The target was a noncanonical pyrimidine nucleotidase of the YjjG family.

Target sequence: MYKYILCDLDNTILDFKKGEETAIKHVFESEGVTFSDELYTRYHDINVGLWRELEAGRVDKHHVLTYRFEIFFKTLGIDVDGAVKEQIFREHINNSHELVDGALQFLDYLKGKGYILCTATNGVFYTQMKRMKDAGILDYFSHHFISEEIGYEKPHHNFFKHCIETLEVKDLSEVLMIGDTYTSDIIGAHQFGIDSCYYGVRQVDATYHIEKLEEIKSIL

Starting minibinder sequence: QRLTEAELDVIYRGPAIALYRRLVRKYGRSGNPVAQQYLRLARKRIRQRKFHQAYQHLRLMQEHFK

The two are predicted to dock like this:
Amino acid sequence: MYKYILCDLDNTILDFKKGEETAIKHVFESEGVTFSDELYTRYHDINVGLWRELEAGRVDKHHVLTYRFEIFFKTLGIDVDGAVKEQIFREHINNSHELVDGALQFLDYLKGKGYILCTATNGVFYTQMKRMKDAGILDYFSHHFISEEIGYEKPHHNFFKHCIETLEVKDLSEVLMIGDTYTSDIIGAHQFGIDSCYYGVRQVDATYHIEKLEEIKSIL
Amino acid sequence: QRLTEAELDVIYRGPAIALYRRLVRKYGRSGNPVAQQYLRLARKRIRQRKFHQAYQHLRLMQEHFK
């Protein structure tokens, strides 16, 4: 039935959360700010807010990636050059390639079954490609759908439209989107007319649900 | 002591253009969609005069397909 798997990357295959926390610690240290859960939460709320503005089309990605640091440090009375802080962040995140538990077995299984695997990820092209290369998973995928190149973020209709047109899909019932983020992955897929597999512990309205990547064997 | 991106763009202009031309010759007609993806982004960065970023993309491409 399914022929094409659109696979989310961050926190589905690669452990983005661990890499982000490490990168942010280094950004804080560059201004003599000691990392704490409270300060990280403050940064995180700013970052999430700016990414939502990007998804709404009100700002561009460069603005998000630099201005989040200018805003954050301003709350501490520190004026910074956001581009310099983004460079620090980017250097660390580019080298963060830890896999989610079971990710290799998951990719091996799907490839062995003959599915056409594609990444479908919101992010910076260089970062995602480098992290996948360093993790040894880059060649599992025949296509890499990365929002920076596409010009649209998930859940935008045009992101999925680009995927479908590039793959020359004739029947949307042949496509499954797998991801950990309800709004971008699951809602985005369903609004486009594609089945979904939610990876996580929440009760969400998805076509399929898994809590561990190995459970994909019961579905595909 | 850290060079700025503007300074790096000056340094990497020649290397980026040379590597771009070489990889276009080798992969430009291959039909490999991932190779075409790298080349499109590198060209975009060159057009924007972001030569350091273009070079980084092309080096990653080179490592990917070696």

All structures and outcomes described here come from computed predictions of the interface, and no affinity was measured.

The first variant, E5D/Y38H/L60D, was expected to weaken binding greatly, and it could not be placed reliably on the target. In the starting binder, E5 on helix 1 only grazed the target's Q87, but Y38 on helix 2 lay against F125 and M129, and L60 on helix 3 sat among Y126, M129, K130 and K133. Putting a short, charged aspartate in place of that leucine was plausibly costly, as was offering a smaller, more polar ring to F125 and M129, though the effects could not be separated. The starting sequence remained the working design, the one on which each new variant was built and against which it was judged.

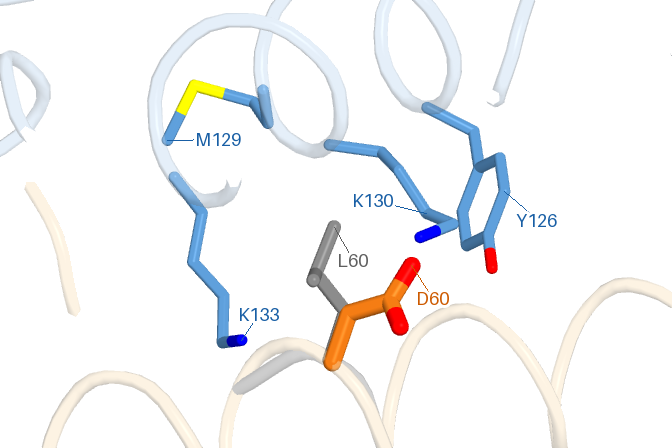
L60D is shown with the variant laid onto the earlier pose, the old side chain in gray, the new one in orange and the target's Y126, M129, K130 and K133 in blue. These views use one predicted model apiece and draw its polar contacts as dashes; the description keeps to bonds found in a majority of the models.

For Q56F, the bottom line was far poorer predicted binding. Q56, on helix 3, had rested against the target's Y126, and with phenylalanine there no dependable binding pose emerged. An aromatic partner for a tyrosine seems reasonable on paper, but this site may have needed the flexibility or polar tip of glutamine. The glutamine stayed.

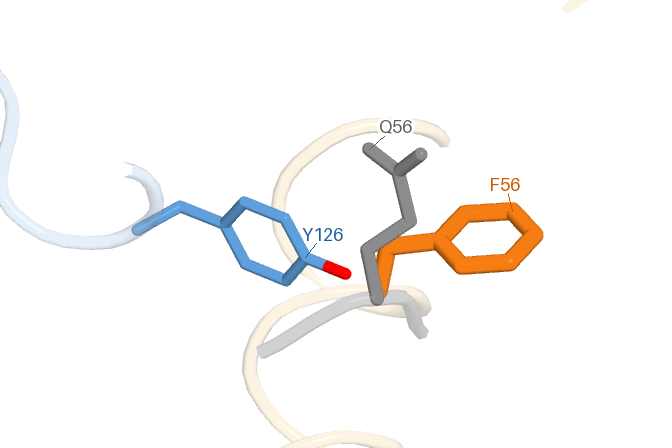
Q56F is shown beside the target's Y126.

With P33T, the modelled complex seemed about as tightly bound as before. Proline and threonine at this helix 2 position both touched H143, on a strand of the target. A small side chain of either kind apparently sufficed, and the substitution was not kept.

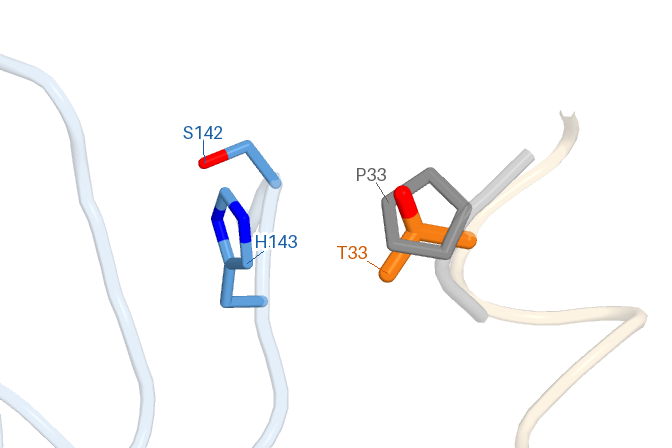
P33T is shown with the target's S142 and H143.

Predicted engagement of the target intensified in the Q37L/Y38F/H57N variant. On helix 2, Q37 had lain against the target's F125 and E149 while hydrogen bonding to E149 and the backbone of H144. Leucine gave up those bonds but made packing contacts with F125, H144 and E149. F38 kept the tyrosine's contacts with F125 and M129, while N57 on helix 3 kept F125 and lost Y126. Elsewhere, the binder's R2 picked up contact with Q87, and its H64 with K133.

A more hydrophobic surface around F125 may have outweighed the lost hydrogen bonds, which must compete with water anyway. No single substitution could be credited, and all three went forward into the new working design.

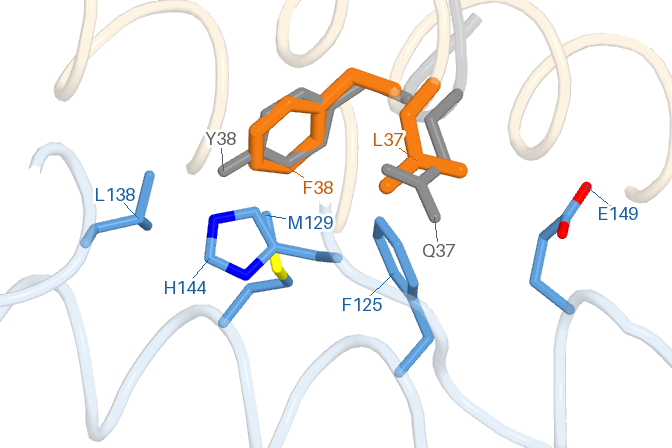
Q37L and Y38F are shown with the target's F125, M129, L138, H144 and E149.

When L41F/Q56L/L60N was introduced into the working design, predicted binding declined sharply, leaving no trustworthy model of the complex. L41 on helix 2 had contacted the target's F125 and E149, Q56 had met Y126, and L60 had reached from Y126 and M129 to the two lysines. Asparagine is a poor stand-in for leucine against aromatic and aliphatic surfaces, making L60N a suspect, but the other changes could also have contributed. The variant was dropped.

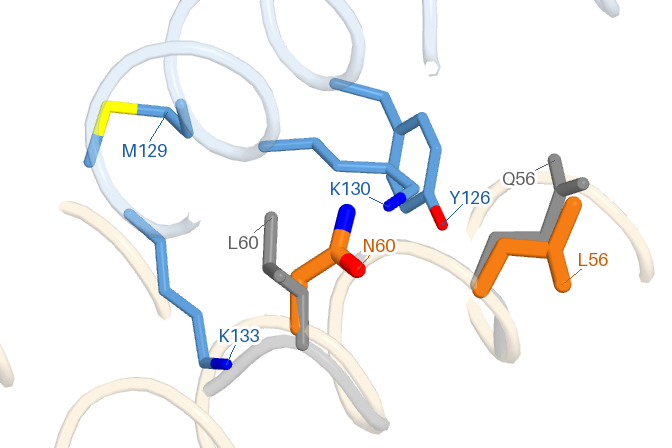
L60N and Q56L, laid onto the earlier pose, are shown with the target's Y126, M129, K130 and K133.

R2I/F38L/E63R was expected to bind much more weakly, and its position on the target was likewise uncertain. R2, in the binder's N-terminal loop, had touched Q87 and formed a salt bridge with E91, which isoleucine cannot make. F38L removed the ring facing F125 and M129, and E63R put a positive charge on helix 3 where a glutamate had just brushed the target's K133. Any of these might have hurt, and none was retained.

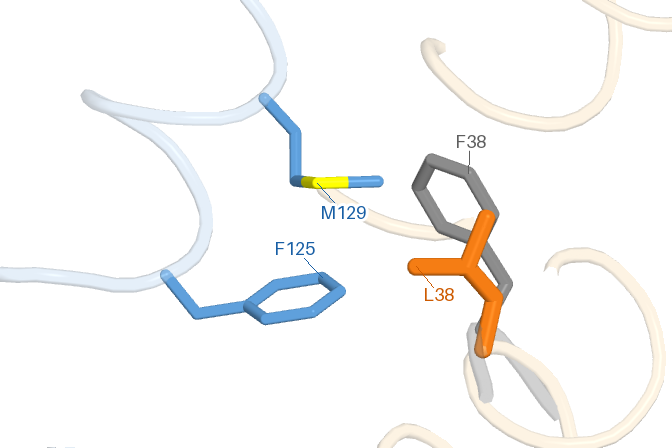
F38L, laid onto the earlier pose, is shown with the target's F125 and M129.

The verdict on Q56Y/N57L/L60E was far poorer predicted binding, again without a credible pose. All three positions lay on helix 3, where Q56 had met the target's Y126, N57 had met F125, and L60 had covered the patch around M129. Glutamate might seem suited to the neighbouring K130 and K133, but its charge would also face Y126 and M129. Every variant that made position 60 polar or charged had fared badly, although each also carried other changes, including an aromatic ring at 56 here. The working design stood.

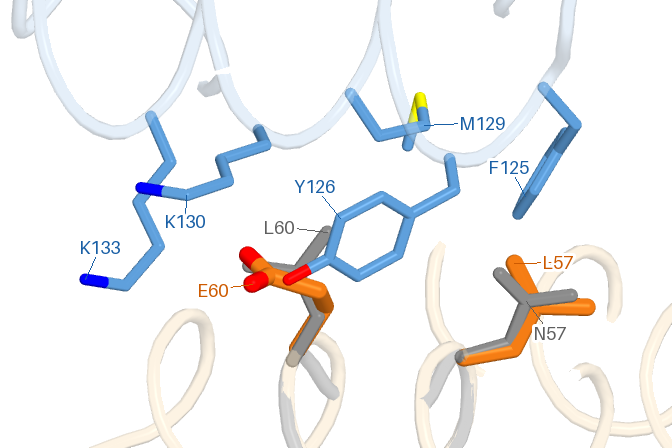
L60E and N57L, laid onto the earlier pose, are shown with the target's F125, Y126, M129, K130 and K133.

With L41F alone, the modelled complex seemed far more tightly bound. Phenylalanine kept the leucine's contacts with the target's F125 and E149 and extended to E148, while the binder's N57 gained contact with Y126. The larger ring probably filled the space between F125 and the glutamate side chains more completely. This also suggested that the earlier failure of L41F/Q56L/L60N had stemmed from its helix 3 substitutions. L41F joined the working design.

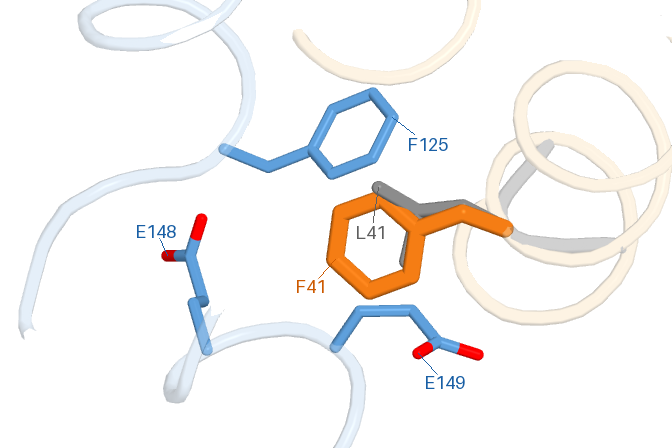
L41F is shown with the target's F125, E148 and E149.

Predicted engagement waned greatly in the N57F variant. Phenylalanine touched the target's F125 and Y126, just as asparagine had, but the binder's helix 2 contacts shifted: L37 gained M129, F38 gained L138, and V34 lost H144. The bulky ring may have nudged the binder into a less favourable seat, though the contacts alone did not explain so large a drop. N57 was retained.

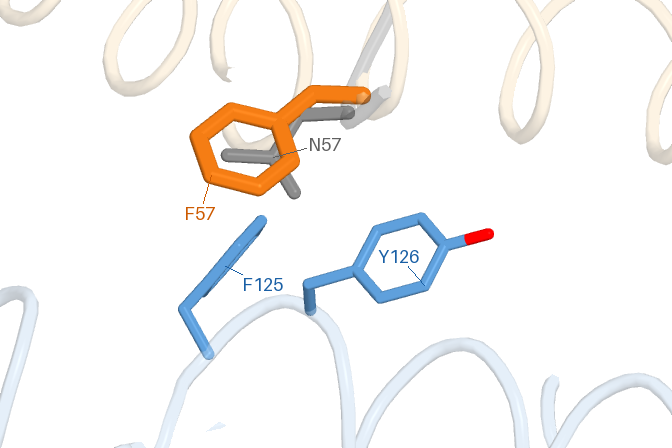
N57F is shown with the target's F125 and Y126.

When K44R/E63K/H64G was introduced, predicted binding fell steeply. K44 had only skimmed the target's E148 and E149, whereas arginine formed a salt bridge with E149 and a hydrogen bond to its backbone. At the end of helix 3, position 63 stayed in marginal contact with the target's K133, now with a like charge. H64 had lain against K133 and L138 and hydrogen bonded to D139, and glycine kept only a faint touch on K133. Losing the histidine's contacts, perhaps along with some helix stability, was a likely cause, but E63K could not be excluded. The variant was set aside.

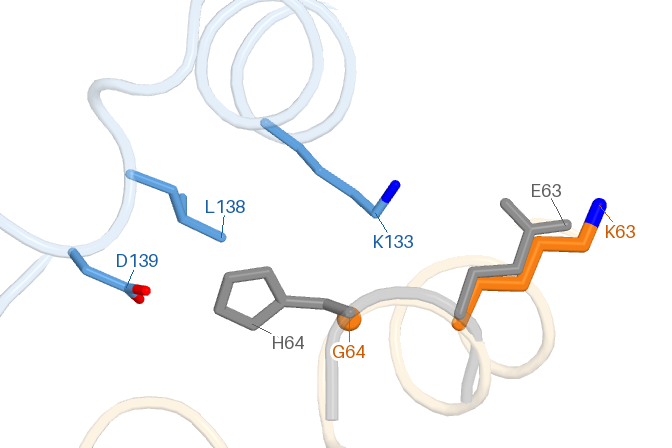
H64G and E63K are shown with the target's K133, L138 and D139.

K44R by itself was expected to leave binding essentially as it was. The arginine again made its salt bridge and backbone hydrogen bond with the target's E149. These may have added little because the binder's R40 already paired with that glutamate. The result pointed to the changes at 63 and 64 as the source of the preceding loss, and K44 was left in place.

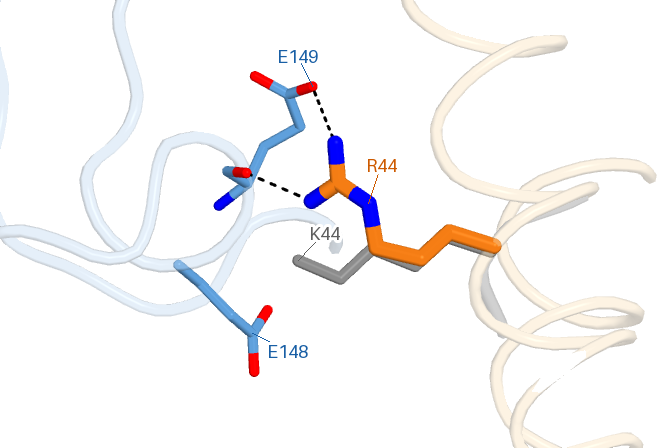
K44R is shown with the target's E148 and E149.

For F38W, the upshot was that predicted binding was largely unaffected. Tryptophan lay against the target's F125 and M129 as phenylalanine had, so the site evidently had room for a larger ring without rewarding it. F38 was kept.

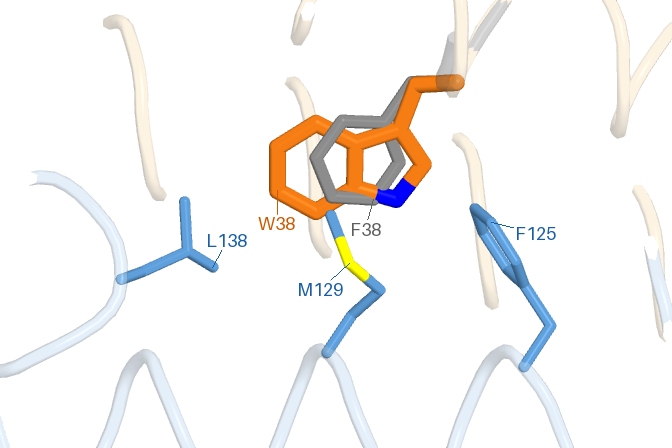
F38W is shown with the target's F125, M129 and L138.

With Q56V, the modelled complex seemed more loosely bound. Valine still touched the target's Y126, but the binder lost the salt bridge from R2 to E91 and the contact from F41 to E148. Its V34 traded H144 for L138, and L37 gained M129, a shift resembling the one seen with N57F. Valine is short, branched and a mediocre helix former, and may have altered how helix 3 sat. Since phenylalanine had also done poorly here, a flexible polar side chain seemed the better fit, and Q56 remained.

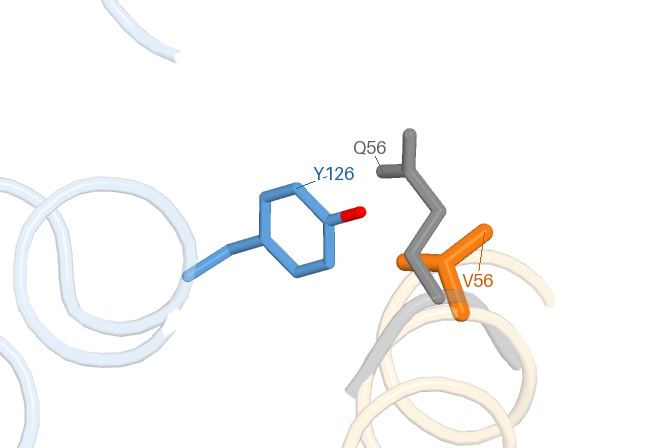
Q56V is shown beside the target's Y126.

Predicted engagement fell away dramatically in the F38G variant, for which no reliable complex was obtained. Glycine removed the whole side chain that had covered the target's F125 and M129, and it may also have loosened helix 2. Together with the tolerance of tryptophan, this argued that position 38 needed substantial bulk. The substitution was discarded.

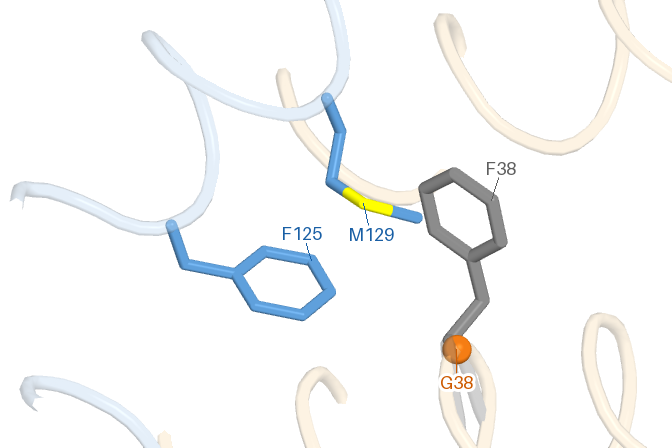
F38G, laid onto the earlier pose, is shown with the target's F125 and M129.

When L3A was introduced, predicted binding held steady. L3, in the N-terminal loop, had made only glancing contact with the target's Q87, and A3 formed a backbone hydrogen bond to that residue. The leucine side chain apparently contributed little at this peripheral site, and the change was not adopted.

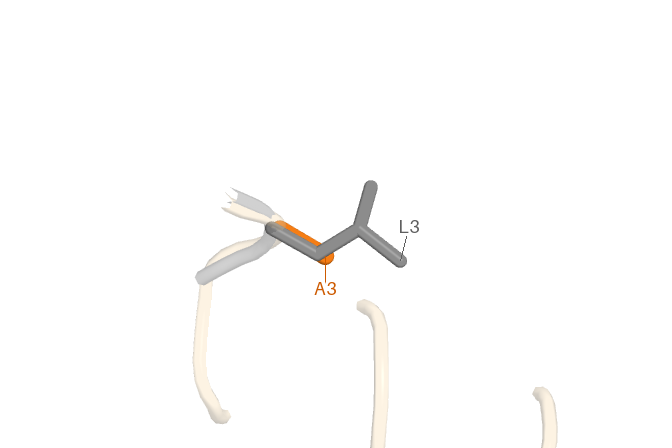
L3A is shown with no target residue close enough to be drawn.

The best design overall carried Q37L/Y38F/L41F/H57N. It had a confidently modelled interface and was predicted to bind far better than the starting sequence.

Final sequence: QRLTEAELDVIYRGPAIALYRRLVRKYGRSGNPVAQLFLRFARKRIRQRKFHQAYQNLRLMQEHFK

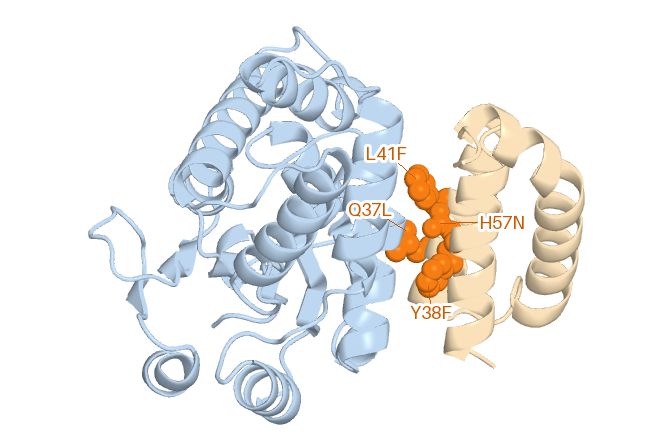
The final complex is shown with the target in pale blue, the binder in pale orange and the side chains that differ from the start as orange spheres.

Taken together, the predictions favoured a binder that covered the target's F125, Y126 and M129 with closely fitting side chains from helices 2 and 3. On helix 2, that meant phenylalanine at 41, the clearest single gain, and a large aromatic at 38, with leucine at 37 as part of a successful combination. On helix 3, they favoured modest polar residues, Q56 and N57, and keeping L60 and H64, though the last two were changed only alongside other positions.

Around this centre, the favoured design kept salt bridges from its R2, R40 and R45 to the target's E91, E149 and E148, respectively, while the substitutions tried at 3, 33 and 44 made little difference. The predictions argued against phenylalanine at 56 or 57, valine at 56 and glycine at 38, and less directly against polar or charged residues at 60 and the E63K/H64G pair.